Scientist: The target is RelE, an addiction module toxin from an unclassified Chloroflexota bacterium, or possibly one domain of it. Where would a 92-residue minibinder sit?

Target: MSYNIKISRKAEKEIAHLPSKIRRQVVEKILSLENNPYSQDIKQLKGEKDAYRVDSGEYRILFYLDNQVKEVTIFRVKHRRDVYRNL

Starting binder: NLAEKILKFIKKLAPKNVKPDNISFDEDGGGYVFVFRFDDDDDDDDDDAVFVYISPKGSVRIIVSEDKDNKKKKEFLKKLKKAIKKVKKKAQ

Here is the predicted structure of the unmutated complex.
């Protein structure tokens, strides 16, 4: 079962600013969601029905899952310390 | 190998103001991510980007936000998709 991966413009810019080794690890984690997001150690975000996170080292990848159209939309990539600061 | 051929070809498509980031082979089994940055006509510092991932086995994935505002990004994507298709046909 395969999901389409899309990224938001904000996530695109956040990924582009990562150090190169971390960016590769983040991109590989994002692409791993294509096969089966539920086989990863994903966590649902509190207060959001369709929003989830998965970690790549110190970074959190925030995404929406749409199971009707089999789509993963990455909307943020943030250091885990910064997630609660909304920065 | 195929990944190295794809890398050399993609480097020739890159605009001169773009540097690929991850050039080394990675012993942890990772692939390569190239970042191509495109200045939009806005005066903000946040350029558009295209990510090209090449797996250790040579598969190629393009990761990009869909943004109709950047014509240079769209033109590069069109060239890149066509070029990747040609490389895959030659590998058959």
């Amino acid at each position: 079962m395969s999901y389409n991966i899309k990224i938001s413009r904000k996530a695109e810019k956040e990924i582009a600013h990562l150090p190169s080794k971390i960016r590769r690890q983040v991109v590989e984690k994002i692409l791993s969601l294509e096969n089966n997001p539920y086989s990863q150690d994903i966590k649902q975000l509190k207060g959001e029905k369709d929003a989830y996170r998965v970690d790549s080292g110190e970074y959190r990848i925030l995404f929406y899952l749409d199971n009707q159209v089999k789509e993963v939309t990455i909307f943020r990539v943030k250091h885990r310390r910064d997630v609660y600061r909304n920065l | 190998n195929l990944a190295e051929k794809i890398l050399k070809f993609i480097k020739k498509l890159a605009p001169k103001n773009v540097k690929p980031d991850n050039i080394s082979f990675d012993e942890d089994g990772g692939g390569y991510v190239f970042v191509f940055r495109f200045d939009d006509d806005d005066d903000d510092d946040d350029d558009d980007a295209v990510f090209v991932y090449i797996s250790p086995k040579g598969s190629v994935r393009i990761i990009v936000s869909e943004d109709k505002d950047n014509k240079k990004k769209k033109e590069f994507l069109k060239k890149l998709k066509k070029a990747i298709k040609k490389v895959k046909k030659k590998a058959q």

Colleague: On a mostly helical face. The target offers basic R9, K13, R23 and R24, acidic E12, E28 and E34, and nonpolar I7, I15, A16, V27 and L31. All structures and binding changes here are computed, and none is confirmed by measurement.

Scientist: The first step mutates the binder with D21Y/V33E/A49H. D21 pairs with target R23, V33 rests on target R23, R24 and V27, and A49's backbone hydrogen-bonds to target E12. What happens to affinity?

Colleague: Predicted affinity falls sharply, and no reliable pose emerges. Burying glutamate or crowding E12 with histidine could each be responsible.

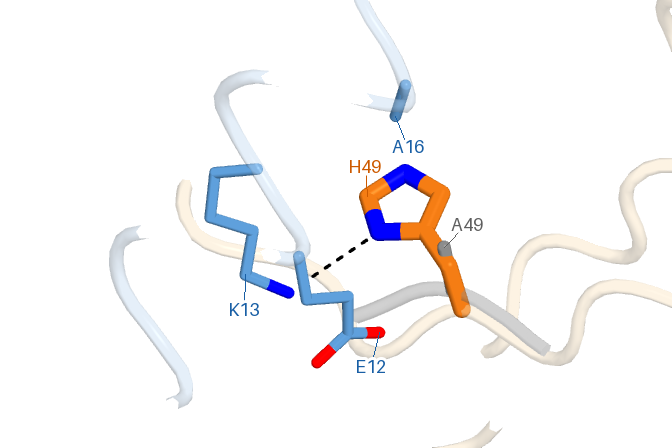
Binder mutation A49H near target E12, K13 and A16, with the old side chain gray, the new one orange and target residues blue. Each close-up shows one of several predicted models, with close polar atoms joined by dashes; the text counts only contacts that most of the models share.

Scientist: In D26V/G31S/A49K, D26 pairs with target R24, G31's backbone bonds to target E28, and A49 lies against target E12. Does this variant at least match the running best?

Colleague: No, it is predicted to fall far short, with no trustworthy pose. Lysine may be too long for position 49, though the mutations can't be separated.

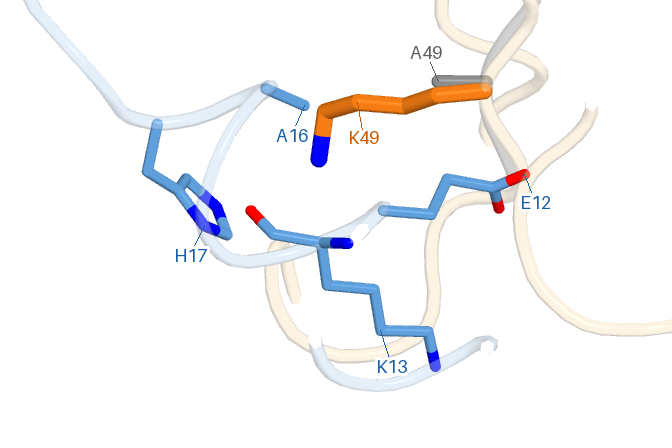
A49K laid onto the earlier design's pose, near target E12, K13, A16 and H17.

Scientist: Judge D44N/I63L/S65E. D44 has no lasting contact, I63 touches target I7, V27 and L31, and S65 hydrogen-bonds to target E12. Does binding drop?

Colleague: Yes, steeply in the prediction, and the placement is uncertain. A glutamate at 65 would plausibly repel target E12.

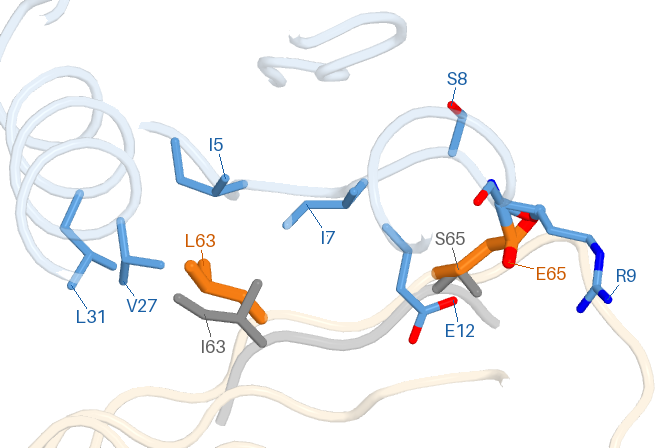
S65E and I63L near target I7, E12, V27 and L31.

Scientist: Tell me whether D26N/A49S/R61Q affects binding. D26 pairs with target R24, A49 meets target E12, and R61 lies on target L31 and pairs with E34.

Colleague: It doesn't appear to in the model, so the starting design stays. N26 lets go of target R24, but S49 keeps alanine's contacts and Q61 hydrogen-bonds to target E34. Those two salt bridges seem dispensable here.

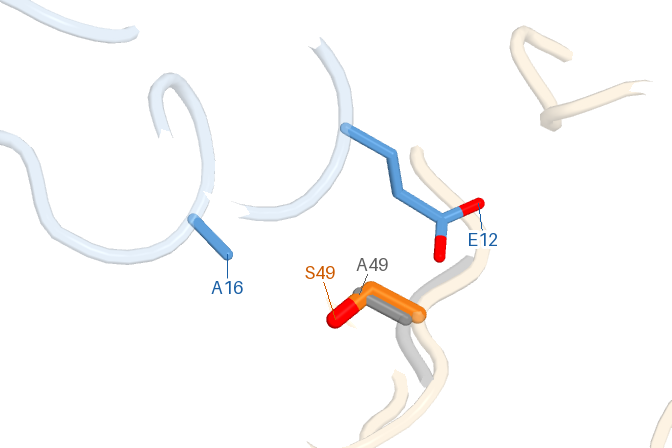
A49S beside target E12 and A16.

Scientist: Would D46Y/R61A/S65N be preferred? D46 contacts target K13, R61 target L31 and E34, and S65 target I7 and E12.

Colleague: No, the running best is predicted to bind far better, and the variant finds no convincing pose. Position 65 may lack room for asparagine, but the other mutations also remove charges.

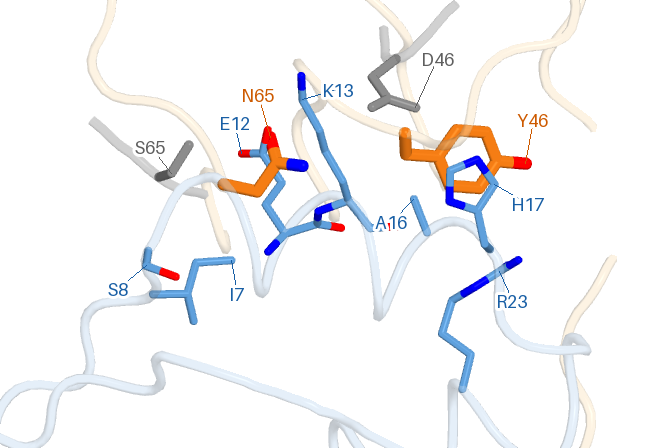
S65N and D46Y laid onto the earlier design's pose, near target I7, E12, K13 and H17.

Scientist: What does D47L/A49G do to affinity? D47 only grazes target K13, while A49 sits against target E12.

Colleague: It greatly reduces predicted affinity, leaving no dependable pose. Glycine may loosen the binder strand, so position 49 perhaps needs a side chain, albeit a small one.

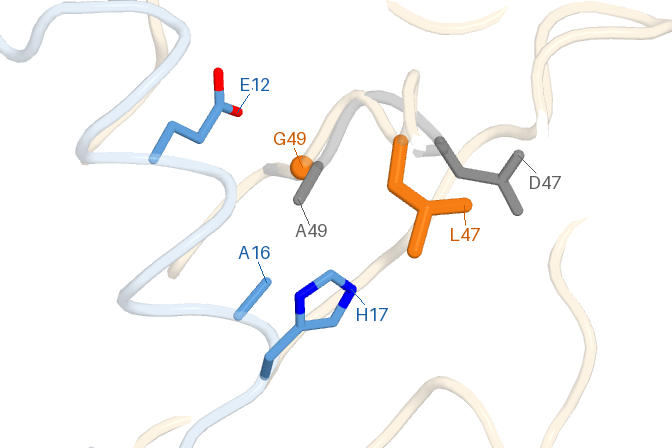
A49G and D47L near target E12, A16 and H17.

Scientist: Does S24E/G31S/V64Y clear the bar? S24 has no stable partner, G31's backbone bonds to target E28, and V64 brushes target I7 and E12.

Colleague: Yes, it is predicted to surpass the running best and replaces it. Binder E24 takes over from D21 in pairing with target R23, S31 hydrogen-bonds to target E28, and Y64 stays peripheral. The new polar contacts may explain the gain.

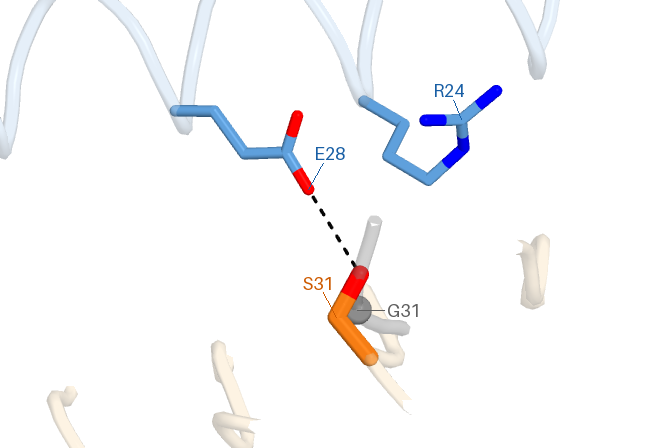
G31S beside target R24 and E28.

Scientist: Judge E24L/D48E/A49V. Binder E24 pairs with target R23, D48 sits near the like charge of target E12, and A49 bonds to that same glutamate. Does binding drop?

Colleague: Yes, the prediction drops. V49 keeps its backbone bond and reaches target A16, but E48 makes little contact and L24 loses the salt bridge, a likely cost.

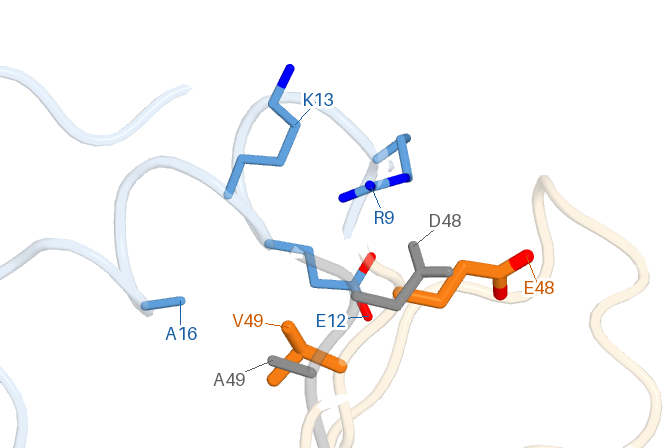
A49V and D48E near target R9, E12, K13 and A16.

Scientist: Does S65G/K73Y affect binding? S65 nestles against target I7, R9 and E12, hydrogen-bonding to the last two, and K73 pairs with target E12.

Colleague: It seems to: predicted binding weakens greatly. G65 hardly reaches the target and Y73 makes no lasting contact. Target E12 thus loses partners it probably needs.

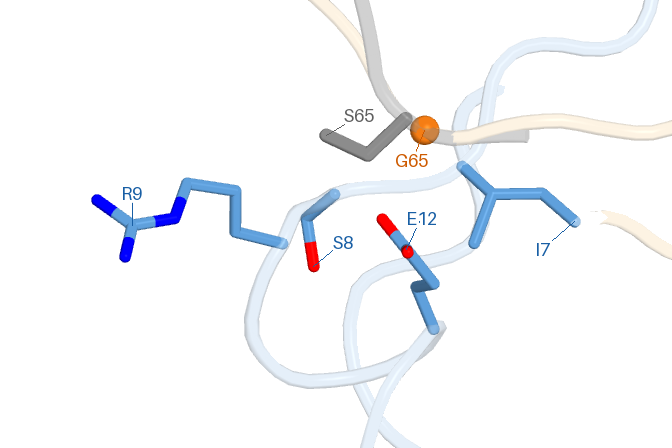
S65G near target I7, S8, R9 and E12.

Scientist: Would E24Y/V35F/I63L be preferred? Binder E24 and V35 both meet target R23, and I63 touches target I7 and L31.

Colleague: No, the running best is far ahead in predicted binding. Y24 lies on target R24, F35 reaches target A16, and L63 trades target L31 for V27 and I30. That packing apparently can't offset losing the salt bridges from binder positions 24 and 28.

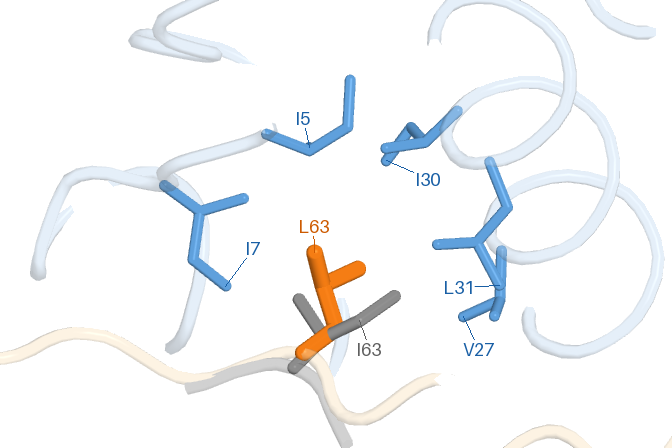
I63L among target I7, V27, I30 and L31.

Scientist: What about affinity with P15K/D28K? P15 is in a binder helix with no regular target contact, and D28 pairs with target R24.

Colleague: Predicted affinity rises, and this becomes the running best. Binder K28 still lies against target R24, now with a like charge, and K15 has no steady partner. The contacts don't explain the gain; replacing proline might stabilize the helix.

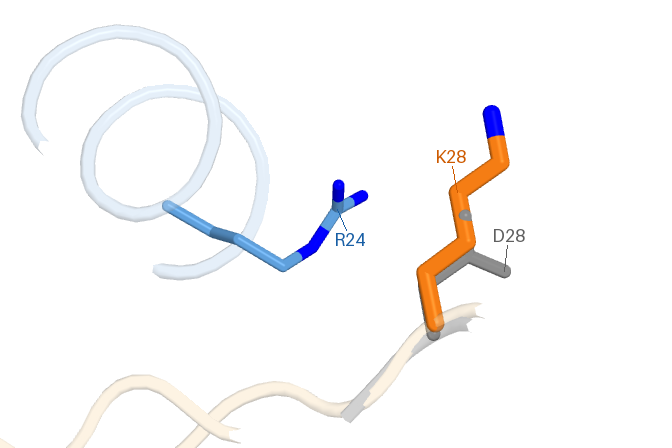
D28K beside target R24.

Scientist: Does D26T/R37E/D42L match the running best? D26 pairs with target R24, R37 bonds to target A16's backbone, and D42 now pairs with target R9.

Colleague: No, it falls far short in the prediction. T26 keeps a hydrogen bond to target R24, E37 only skims target A16, and L42 detaches. Giving up salt bridges to the target's arginines probably hurts.

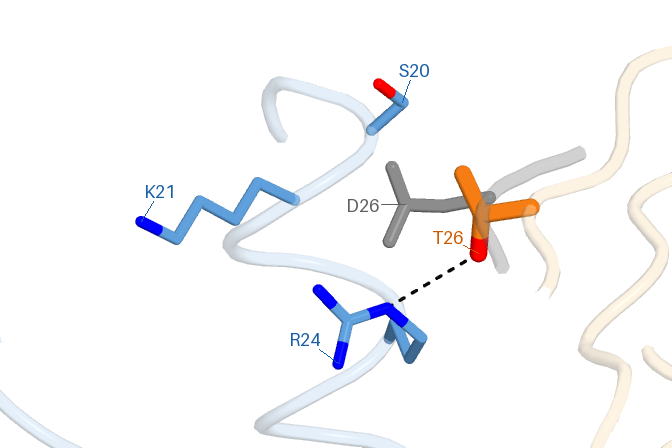
D26T near target S20, K21 and R24.

Scientist: Judge Y64K/E66Y/D67T. Y64 grazes target I7 and E12, E66 has no fixed partner, and D67 bonds to target R9's backbone. Does binding drop?

Colleague: Yes, the predicted drop is large. Y66 gains contact with target K6, I7 and S8, but T67 nearly leaves target R9, and binder F51 and S65 lose target I7. The loop seems to trade away more useful contacts.

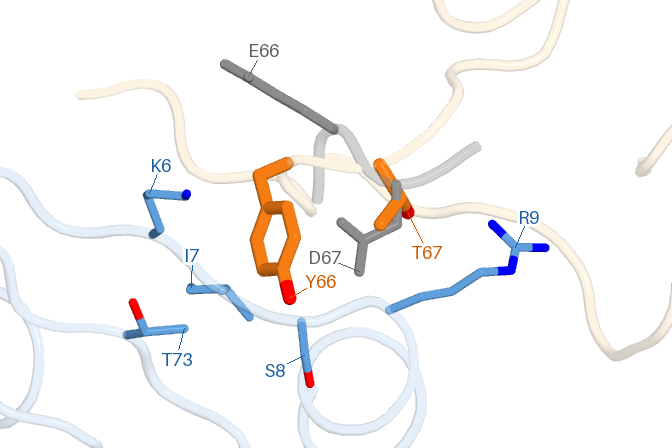
E66Y and D67T near target K6, I7, S8 and R9.

Scientist: Tell me whether Y53L/I63L/E66N matters. Y53 lies on target E28 and L31, I63 on target I7 and L31, and E66 is free.

Colleague: Predicted binding barely changes, so the running best stays. L53 keeps target L31, L63 touches target I7 and I30, and N66 remains free. This nonpolar patch seems to accept alternatives, so I63L alone probably doesn't explain the earlier losses.

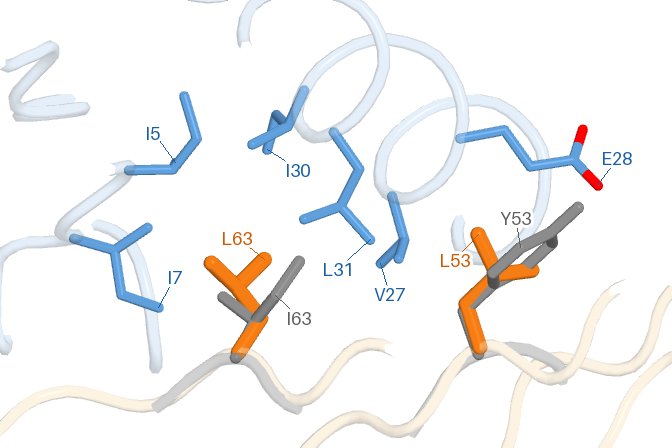
I63L and Y53L near target I7, E28, I30 and L31.

Scientist: Would F25I/D26Y be preferred? F25 brushes target S20, while D26 touches it and pairs with target R24.

Colleague: No, the running best is predicted to bind better. I25 loses contact, and Y26 spreads over target S20, K21 and R24 without a salt bridge. That bridge may matter more now that binder K28 sits nearby.

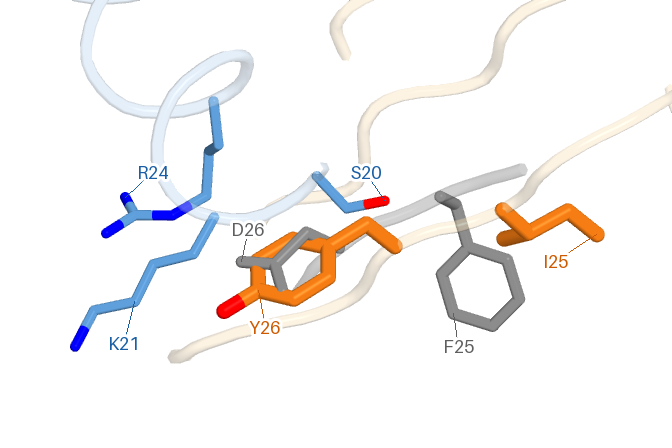
D26Y and F25I near target S20, K21 and R24.

Scientist: What does V35L/D47F/R61K do to affinity? V35 touches target R23, D47 grazes target K13, and R61 meets target L31 and E34.

Colleague: It raises predicted affinity and is carried forward. L35 adds target A16, F47 covers target K13, A16 and H17, and K61 keeps arginine's contacts. Burying more of the helix is a likely reason, though binder D46 also gains a salt bridge to target R9.

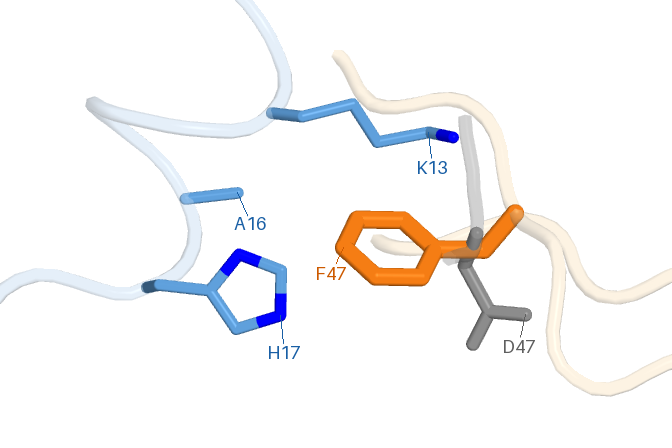
D47F against target K13, A16 and H17.

Scientist: Does F51I/K68L/K73I clear the bar? F51 touches target I7, E12, I15, A16 and R23, K68 lies on target R9, and K73 pairs with target E12.

Colleague: No, it is predicted to be far weaker. I51 reaches only target I15, while L68 and I73 disengage. Losing the central ring and the salt bridge could both contribute.

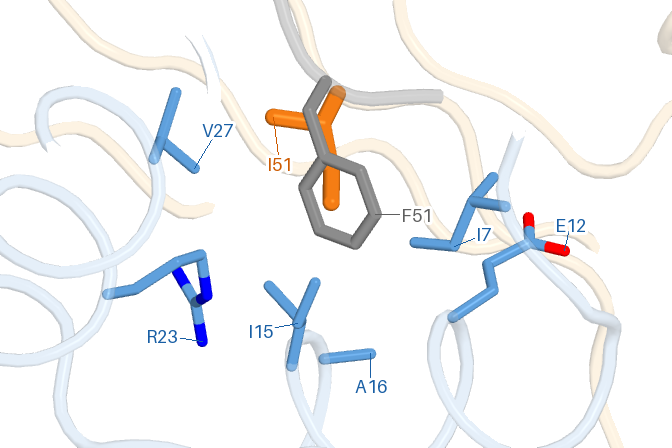
F51I among target I7, E12, I15, A16 and R23.

Scientist: Judge D26N/D46Y/Y53I. D26 pairs with target R24, D46 with target R9 and K13, and Y53 lies on target E28 and L31. Does binding drop?

Colleague: Yes, heavily in the prediction. N26 and Y46 still touch target R24 and R9 respectively, without salt bridges, and I53 meets target V27 and L31. D26N was tolerated earlier, so D46Y or the changed surroundings may be responsible.

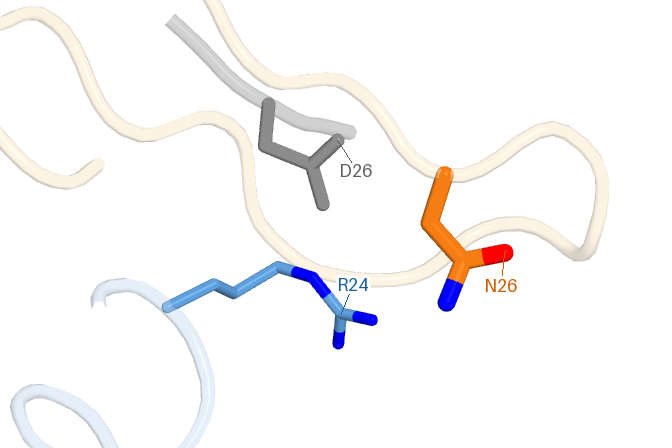
D26N beside target R24, with the old binder laid onto the new pose.

Scientist: Does E24D/Y64A affect binding? Binder E24 bonds to target S20 and pairs with R23, while Y64 skims target I7 and E12.

Colleague: It doesn't appear to in the model, and the running best stays. Binder D24 keeps the salt bridge and A64 remains marginal, suggesting that the charge matters more than the ring.

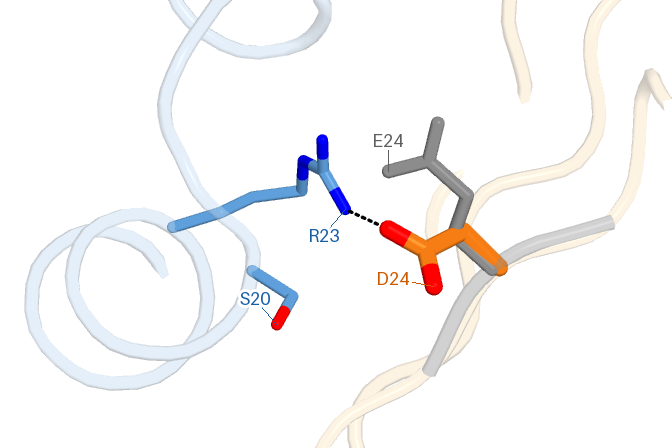
E24D near target S20 and R23.

Scientist: Which design comes out best overall?

Colleague: The one carrying P15K/S24E/D28K/G31S/V35L/D47F/R61K/V64Y. It is predicted to bind far better than the start, with a confidently modelled interface.

Final binder: NLAEKILKFIKKLAKKNVKPDNIEFDEKGGSYVFLFRFDDDDDDDDFDAVFVYISPKGSVKIIYSEDKDNKKKKEFLKKLKKAIKKVKKKAQ

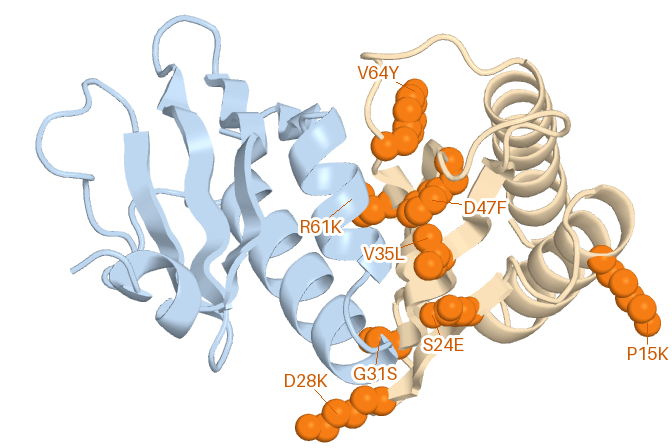
The final complex, with the target pale blue, the binder pale orange and side chains that differ from the start as orange spheres.

Scientist: So what does this target want?

Colleague: Mutations came in groups, so individual roles are inferred, but the predictions favor a nonpolar center ringed by complementary charges. Binder F51 fills the middle, with L35 and F47 over target A16 and V33 on target V27. Binder positions 53 and 63 need nonpolar packing around target L31 and I7, and tolerate leucine.

Around that, they favor acids at binder 24, 26 and 46, facing target R23, R24 and R9 with K13, and D67 against target R9. Target E12 suits alanine or serine at binder 49, S65 and K73, while target E34 accepts lysine, arginine or glutamine at binder 61. Avoid bulk or glycine at 49, replacing S65, shrinking F51, and trading those acids or K73 for nonpolar or aromatic side chains.